# Fitting a minibinder to an archaeal DUF2124 protein

A phenylalanine juts from a helix at the heart of this site, flanked by leucines and other aromatic rings. The target is a DUF2124 domain-containing protein from Archaea, and a 69-residue minibinder meets it with an N-terminal loop and two helices. All structures and binding effects here are computed estimates that experiments would have to confirm.

Target: MEKMQDVKGLGGMLNGFRDLVKDDKKIVFIGSPGFCTPFALFLGYPVREKSLAFMPGLQMDKTRSIVATEHGMELAGATDAQADVVVVLGGMAMPKIGVQPEEMKKFLENMSYKKLIGVCFMSIFEKSGWCQILPFQYVMNINLEGDIST

Starting binder: DDDDVSNKEILTELKKLAGRVSRKIGKAIKEIGDDDDEEKIEFYMSMLEALAVLLIILIDDDDDDDDDD

Predicted structure:
Amino acid sequence: MEKMQDVKGLGGMLNGFRDLVKDDKKIVFIGSPGFCTPFALFLGYPVREKSLAFMPGLQMDKTRSIVATEHGMELAGATDAQADVVVVLGGMAMPKIGVQPEEMKKFLENMSYKKLIGVCFMSIFEKSGWCQILPFQYVMNINLEGDIST
Amino acid sequence: DDDDVSNKEILTELKKLAGRVSRKIGKAIKEIGDDDDEEKIEFYMSMLEALAVLLIILIDDDDDDDDDD
């Protein structure tokens, strides 16, 4: 994949995501339940006026809406997995989750969407080979920076 | 951009989510007894791990802004 722009910090992540989905109405995040949930909620914050949902793992029937409340962004009631944009969160690629990229590809072929985005930290989609197998239109990757000096 | 999310907004949303997760963990512990929802506790503990990652990134971003003048 070819680099489009630098993304720095949570602000860069949230504002970059807003720009990637600016013209889209329905977004479904796919991620590991618990660990990916806060990332989906935060990515949804800058676009909280859109139709947002979270699918835990590869379980369409467990998809829940994401809503803004007085208490922040929350998971709410059951909803369908129809989407303009599917966002696969990097936690899905962690070995302990047990989802192979070919399994994810096959699952995505049974969904309806126009745009596929990956959002991850520390290059996990690249390092796990998911970028070579899944047809991501965009991948947003956030790294922590550091130095060693003498 | 005039619609950009600020670090202050991010911190506010982090505080809201952390408060909800903390209360859910506390409630789950009180209800767990000896026969209980290990999955529910694991779910919220995993959310705490994600919140720690988000907080670390937020702090790192603030440091970079201050130093890059």
């Amino acid at each position: 994949m070819e680099k489009m722009q630098d993304v720095k910090g949570l602000g860069g992540m949230l504002n970059g995501f807003r720009d990637l989905v600016k013209d889209d109405k329905k977004i479904v995040f796919i991620g590991s339940p618990g660990f990916c949930t806060p990332f989906a909620l935060f990515l949804g914050y800058p676009v909280r006026e859109k139709s947002l949902a979270f699918m835990p793992g590869l379980q369409m029937d467990k998809t829940r809406s994401i809503v803004a409340t007085e208490h922040g962004m929350e998971l709410a009631g059951a909803t369908d997995a129809q989407a303009d944009v599917v966002v696969v969160l990097g936690g899905m690629a962690m070995p302990k989750i047990g989802v192979q990229p070919e399994e994810m590809k096959k699952f995505l072929e049974n969904m309806s969407y126009k745009k596929l985005i990956g959002v991850c930290f520390m290059s996990i989609f690249e390092k796990s080979g998911w970028c070579q197998i899944l047809p991501f239109q965009y991948v947003m990757n956030i790294n922590l920076e550091g130095d060693i000096s003498t | 951009d005039d619609d950009d999310v600020s670090n202050k907004e991010i911190l506010t949303e982090l505080k809201k989510l952390a408060g909800r997760v903390s209360r859910k963990i506390g409630k789950a512990i009180k209800e767990i007894g000896d026969d209980d929802d290990e999955e529910k506790i694991e779910f919220y503990m995993s959310m705490l791990e994600a919140l720690a990652v988000l907080l670390i990134i937020l702090i790192d971003d603030d440091d970079d802004d201050d130093d890059d003048d």

Each round makes one or more swaps in the parent, the best binder so far.

## Helix 2 from end to end

Round 1. Binder Phe43, Ser46 and Met47 cover the target's Pro33 to Pro38 stretch, while Ile57 meets target Gly9, Leu10 and Phe121. Are p.Phe43Met, p.Ser46Gly, p.Met47Gln and p.Ile57Leu together expected to increase affinity?

Prediction: Yes, an increase is expected, and this becomes the parent. Gln47 hydrogen-bonds to the target's Pro33 backbone. Leu57 forms a backbone hydrogen bond with target Leu10 and reaches Ile142 and Leu144. Either could help, but no swap can be credited alone.

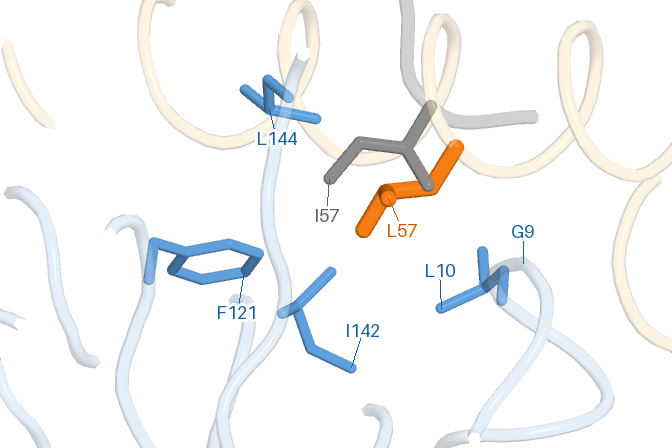
p.Ile57Leu (old side chain gray, new orange) with target Gly9, Leu10, Phe121, Ile142 and Leu144 (blue). Here and below, any dashes link polar atoms that lie close in one sampled model; some don't hold up in repeat predictions, and the text doesn't count them.

## Helix 1 and the aromatic patch

Round 2. Binder Glu9 hydrogen-bonds to target Tyr45. Does p.Glu9Ile weaken or strengthen the association?

Prediction: It weakens the modelled association, leaving no reliable pose. Isoleucine's side chain cannot hydrogen-bond, which probably explains the loss.

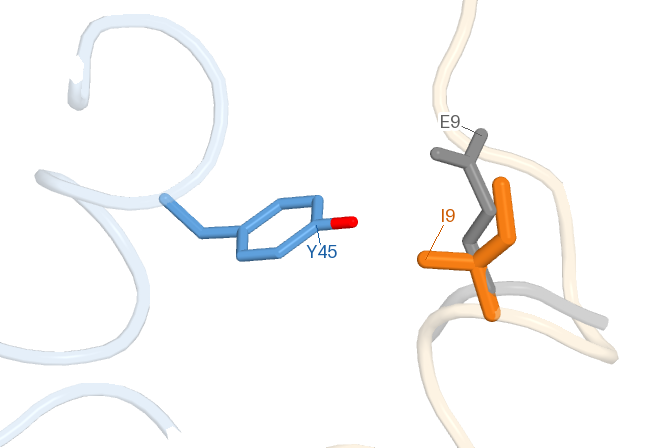
p.Glu9Ile beside target Tyr45.

Round 3. Binder Glu13 lies against target Phe42 and Tyr45. Could you say whether the binder attaches better after p.Glu13Leu?

Prediction: Yes, it is predicted to attach better, and the swap is kept. Leu13 retains both rings and adds target Gly72, while neighboring contacts shift. A nonpolar side chain likely suits this aromatic surface better than a charge.

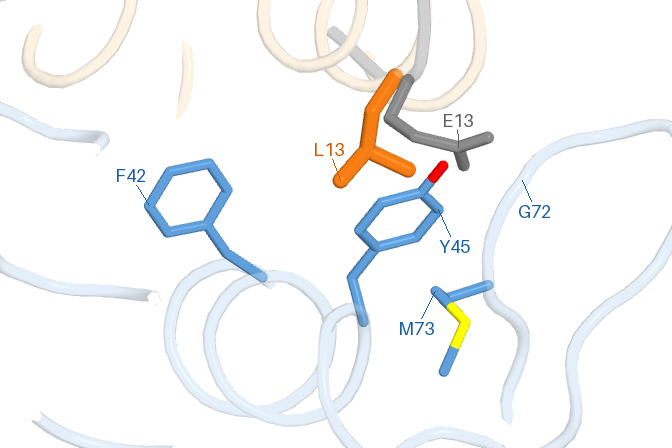
p.Glu13Leu with target Phe42, Tyr45, Gly72 and Met73.

Round 4. On helix 1, Ile10 touches target Leu10, Leu14 and Phe42, and Leu17 touches target Leu41 and Met73. On helix 2, Leu51 meets target Pro38 and Leu58 grazes target Leu10. Will the target be bound less tightly after p.Ile10Gln, p.Leu17Ala, p.Leu51Ile and p.Leu58Gly?

Prediction: Yes, far less tightly in the model, with no dependable placement. Removing so much nonpolar surface is a plausible cause.

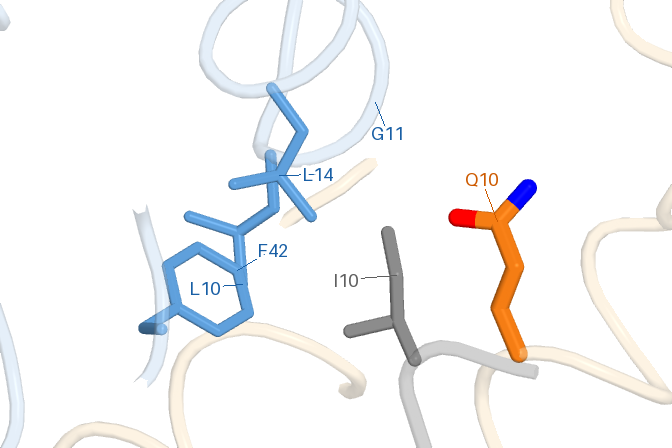
p.Ile10Gln, laid onto the parent's pose, with target Leu10, Gly11, Leu14 and Phe42.

Round 5. Binder Leu14 rests on target Phe42, and Gly46 on helix 2 skims target Gly34 and Phe35. Are p.Leu14Phe and p.Gly46Thr expected to increase affinity?

Prediction: No; a large decrease is expected, and the pose is uncertain. Both swaps add bulk, so either might crowd the interface.

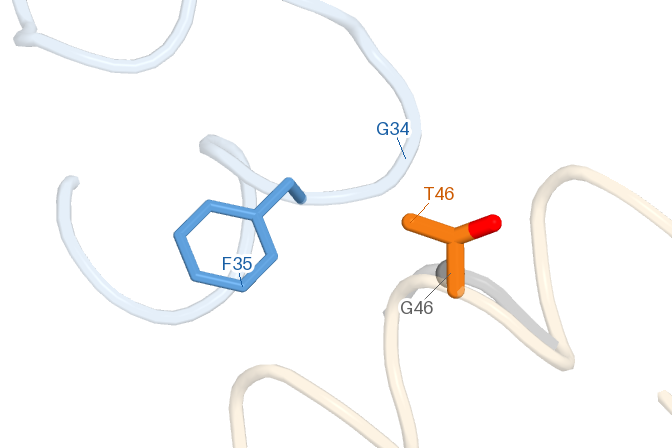
p.Gly46Thr beside target Gly34 and Phe35.

Round 6. Binder Leu13 contacts target Phe42, Tyr45 and Gly72. Does p.Leu13Met weaken or strengthen the association?

Prediction: It weakens the computed association. Met13 keeps the rings but loses target Gly72. With leucine ahead of both glutamate and methionine, shape seems to matter alongside hydrophobicity.

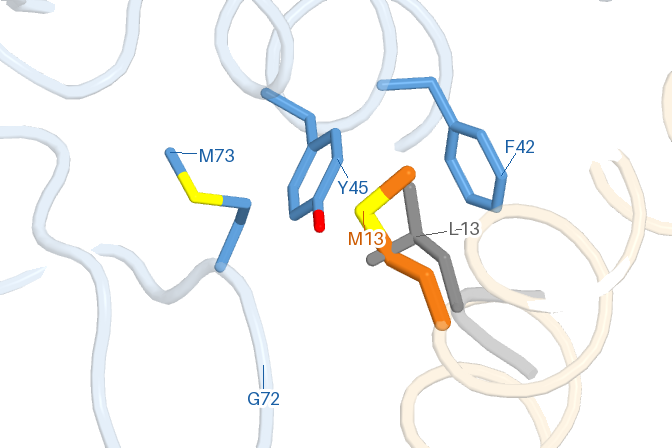
p.Leu13Met with target Phe42, Tyr45, Gly72 and Met73.

## The polar edges and the face of helix 2

Round 7. In the binder's loop, Asp4 touches target Asn15 and forms a salt bridge with Arg18. Lys16 on helix 1 lies along target His71 and Gly72. Does the binder attach better after p.Asp4Asn and p.Lys16Arg?

Prediction: No, it is predicted to attach much less well, without a settled pose. Neutralizing the salt bridge may contribute, though this round cannot separate the swaps.

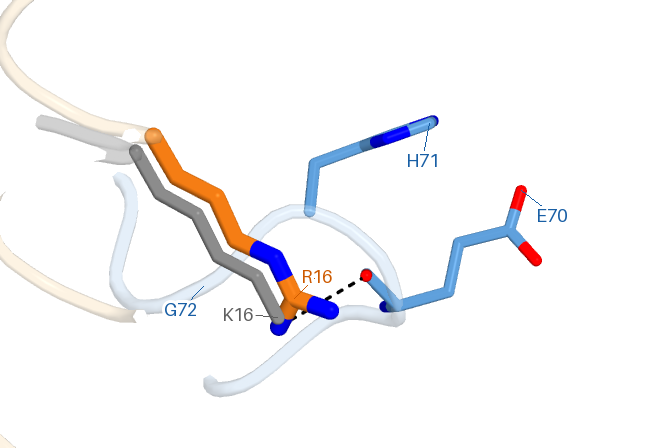
p.Lys16Arg near target Glu70, His71 and Gly72.

Round 8. The backbone of binder Asp3 hydrogen-bonds to target Arg18. On helix 2, Gln47 bonds to target Pro33, Ala50 nestles against target Phe35, Pro38 and Phe39, and Leu57 meets target Leu10, Phe121 and Leu144. Will binding be less tight after p.Asp3Glu, p.Gln47Tyr, p.Ala50Trp and p.Leu57Trp?

Prediction: Yes, far looser binding is expected, and no clear pose emerges. Three new aromatic side chains may overfill this closely packed face.

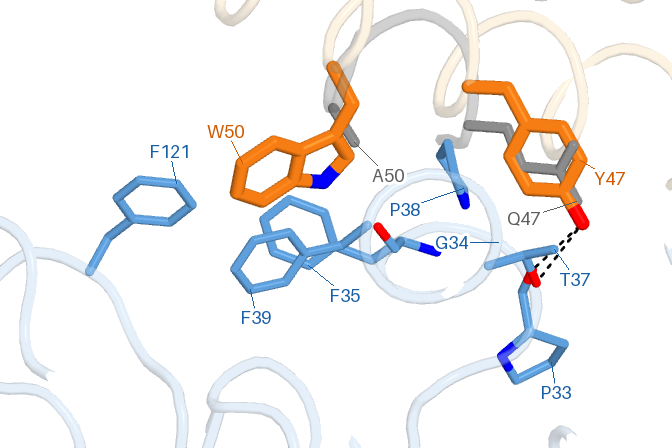
p.Gln47Tyr and p.Ala50Trp with target residues including Pro33, Phe35, Pro38 and Phe39.

Round 9. Binder Leu54, on helix 2, sits among target Leu10, Phe39 and Phe42. Is p.Leu54Val expected to increase affinity?

Prediction: No; a large decrease is expected, with no trustworthy pose. Valine branches close to the backbone, which may suit both the helix and this pocket poorly.

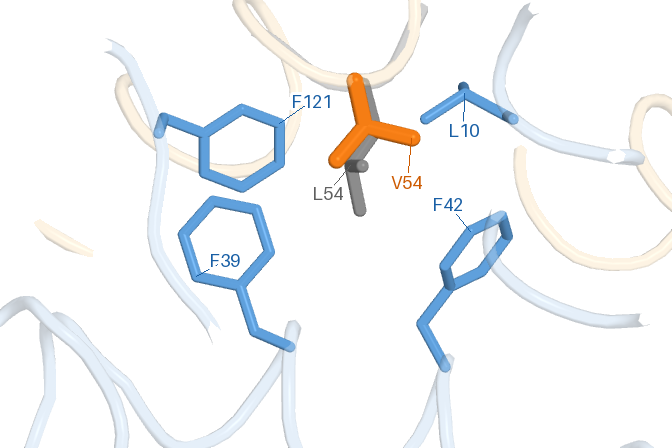
p.Leu54Val with target Leu10, Phe39, Phe42 and Phe121.

## In and around the central pocket

Round 10. Binder Ile25, on helix 1, has no lasting target contact. Does p.Ile25Leu weaken or strengthen the association?

Prediction: It strengthens the modelled association and joins the parent. Leu25 makes no consistent contact either, so the interface does not explain the gain.

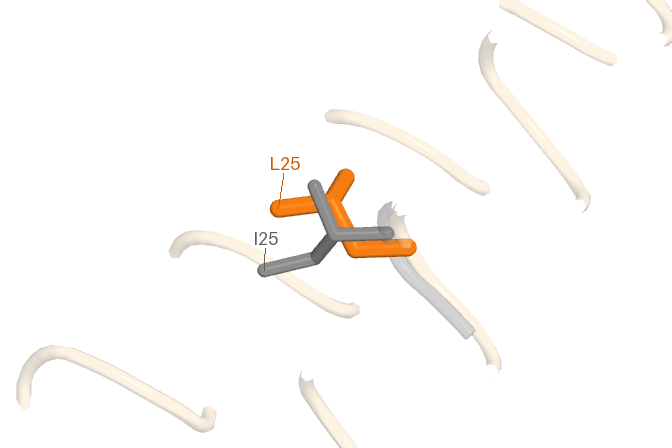
p.Ile25Leu, with no target residue near enough to draw.

Round 11. Binder Leu17 touches target Leu41 and Met73, while Arg20, also on helix 1, meets target His71 and pairs with Glu74. Binder Leu54 occupies the target's Leu10, Phe39 and Phe42 pocket. Could you say whether attachment improves after p.Leu17Val, p.Arg20Tyr and p.Leu54Asp?

Prediction: No, predicted attachment is far poorer, and the pose is unresolved. Burying a charge and giving up a salt bridge are both plausible costs.

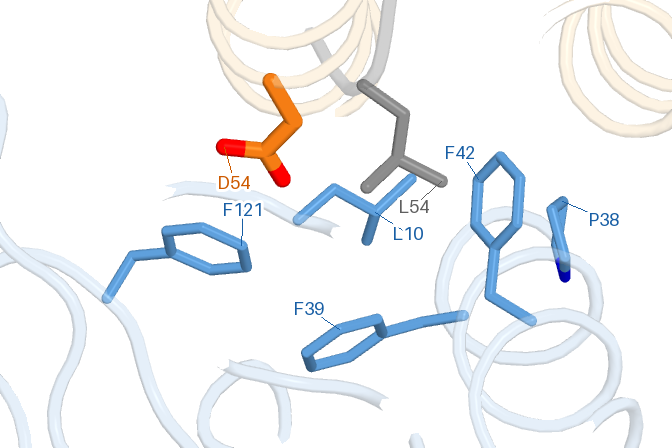
p.Leu54Asp among target Leu10, Pro38, Phe39, Phe42 and Phe121.

Round 12. In the parent carrying Leu25, Leu54 still contacts target Leu10, Phe39 and Phe42. Will the target be bound less tightly after p.Leu54Val in this setting?

Prediction: Yes, less tightly by computation, though this time a pose is found. Val54 keeps the same partners, but binder Ile10 loses target Phe42 and binder Leu17 loses target Met73. New hydrogen bonds from binder Lys16 and Arg20 to the target's backbone apparently fail to offset the altered packing.

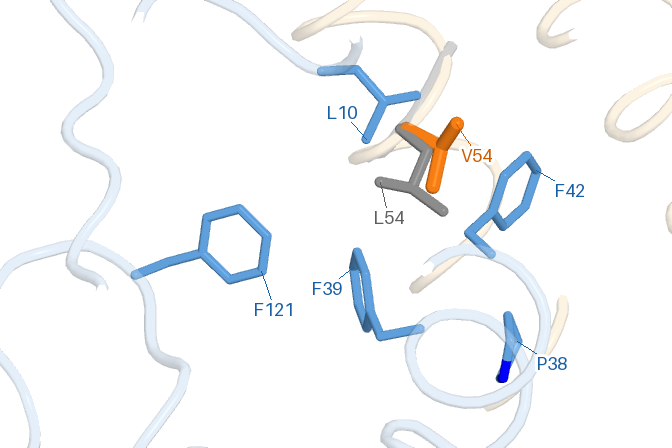
p.Leu54Val among target Leu10, Pro38, Phe39, Phe42 and Phe121.

Round 13. Binder Lys16 rests on target His71 and Gly72. Is p.Lys16Arg alone expected to increase affinity?

Prediction: No; a decrease is expected. Arg16 keeps target His71, but both it and binder Leu13 lose target Gly72. The charge is unchanged, so arginine's broader tip may fit this loop less well.

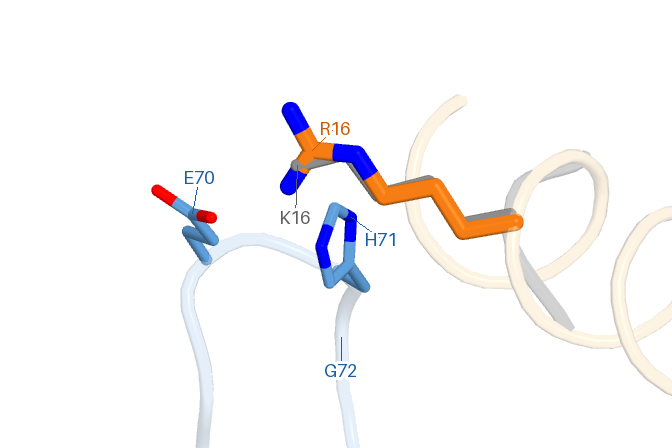
p.Lys16Arg beside target Glu70, His71 and Gly72.

Round 14. Binder Leu17 meets target Leu41 and Met73, and binder Leu54 meets target Leu10, Phe39 and Phe42. Do p.Leu17Ile and p.Leu54Ala weaken or strengthen the association?

Prediction: They strengthen the predicted association, and both are kept. Ile17 trades target Met73 for Phe42. Ala54 lets go of target Leu10 but keeps both rings, and binder Leu51 now reaches target Phe42. Unlike valine, alanine is unbranched and favors helices, so it may let its neighbors settle closer. Neither swap is tested alone.

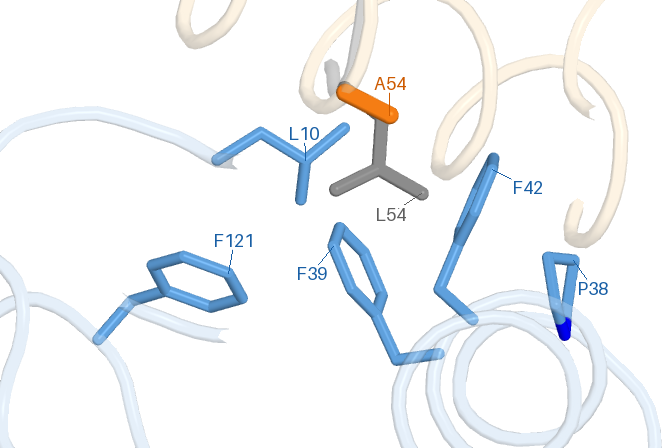
p.Leu54Ala among target Leu10, Pro38, Phe39, Phe42 and Phe121.

## Helix 2 and the periphery

Round 15. Binder Val5 touches target Tyr45 and Pro46, and its backbone bonds to Asn15. Binder Ala50 faces target Phe35, Pro38 and Phe39, while Leu57 meets target Leu10 and Phe121. Does the binder attach better after p.Val5Ala, p.Ala50Pro and p.Leu57Phe?

Prediction: No, it is expected to attach far less well, and it cannot be placed reliably. Proline may disrupt helix 2, although the other swaps could also hurt.

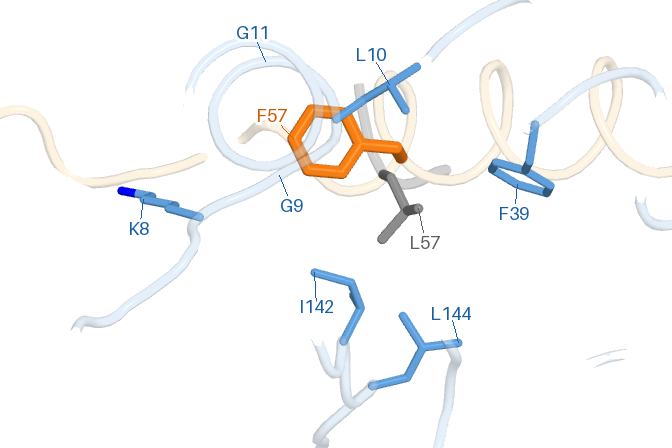
p.Leu57Phe, laid onto the parent's pose, with target residues including Leu10, Phe39, Ile142 and Leu144.

Round 16. Binder Met43 leans on target Pro33. Will the target be bound less tightly after p.Met43Ser?

Prediction: Yes, less tightly in the model. Ser43 hydrogen-bonds to that proline's backbone, while binder Arg20 loses its salt bridge to target Glu74. The new bond seems a poor trade for methionine's nonpolar contact.

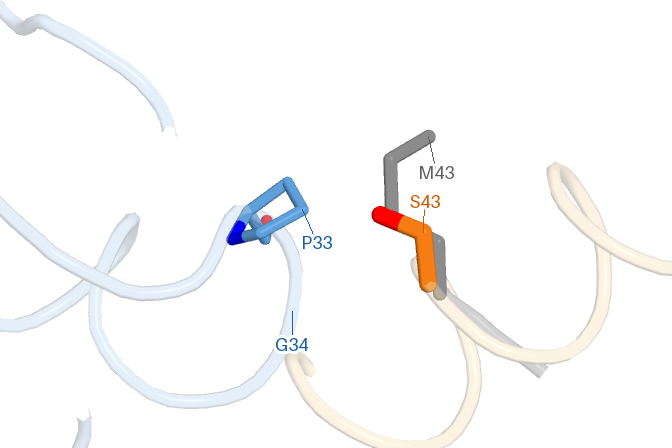
p.Met43Ser beside target Pro33 and Gly34.

Round 17. Binder Gln47 bonds to target Pro33 and touches Gly34, Thr37 and Pro38. Binder Ala54 meets target Phe39 and Phe42, while Leu57 meets target Leu10 and Phe121. Are p.Gln47Tyr, p.Ala54Val and p.Leu57Tyr expected to increase affinity?

Prediction: No; a large decrease is expected, with no convincing pose. Added bulk, valine's branching and the loss of glutamine's hydrogen bond could all contribute.

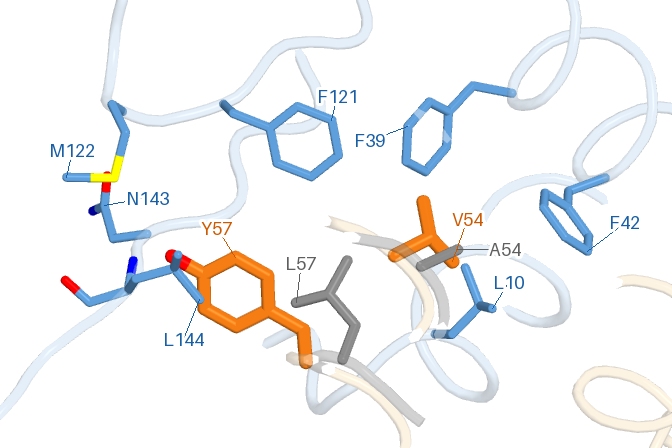
p.Leu57Tyr and p.Ala54Val, laid onto the parent's pose, with target residues including Leu10, Phe39, Phe42 and Phe121.

Round 18. Binder Asp2 in the loop, Ile29 on helix 1 and Leu55 on helix 2 all lack persistent target contacts. Do p.Asp2Pro, p.Ile29Gln and p.Leu55Tyr weaken or strengthen the association?

Prediction: They strengthen the computed association and are kept. None of the new residues consistently touches the target, so contacts leave this gain unexplained.

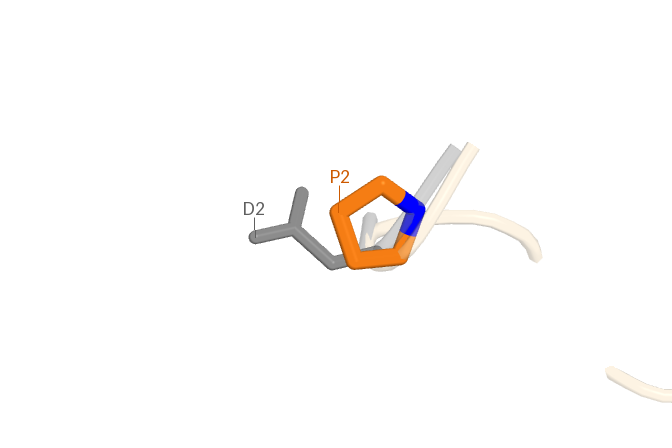
p.Asp2Pro, with no target residue near enough to draw.

## What the target wants

The best design comes from round 18 and carries the swaps of rounds 1, 3, 10, 14 and 18. It is predicted to bind far better than the starting binder, with a confidently modelled interface.

Final binder: DPDDVSNKEILTLLKKIAGRVSRKLGKAQKEIGDDDDEEKIEMYMGQLEALAVAYILLIDDDDDDDDDD

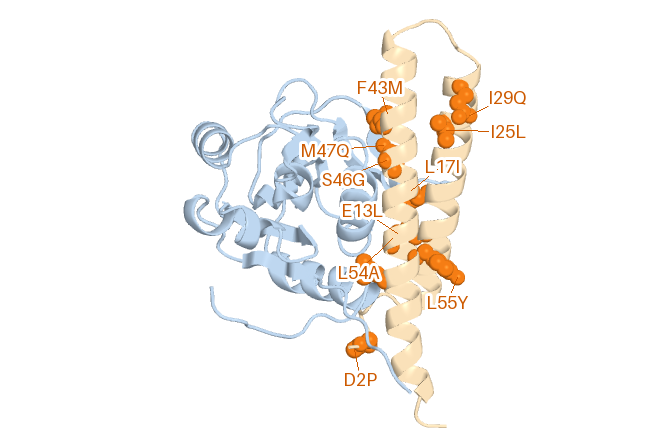
The final complex, with the target pale blue, the binder pale orange and side chains that differ from the start as orange spheres.

The predictions favor aliphatic side chains around target Phe42, supplied by binder Ile10, Leu13, Leu14, Ile17 and Leu51. At position 13, leucine outperforms both glutamate and methionine. Facing the target's Phe35, Phe39 and Phe42 rings, the favored helix 2 stays small, with Ala50, Val53 and Ala54. It is flanked by Met43 and a hydrogen-bonding Gln47 at target Pro33, and by Leu57 at target Leu10 and Phe121. Several of these choices are supported only in combination.

At the edges, the predictions favor keeping binder Glu9 for target Tyr45 and binder Lys16 for the target's His71 and Gly72 loop. The best model also has salt bridges from binder Asp1 and Asp4 to target Arg18, and from binder Arg20 to target Glu74.

Single swaps argue against isoleucine at binder position 9, arginine at 16, serine at 43 and valine at 54. Grouped swaps suggest, less certainly, avoiding large aromatics at 14, 47, 50 and 57, proline within helix 2, and polar or charged side chains at 10 and 54.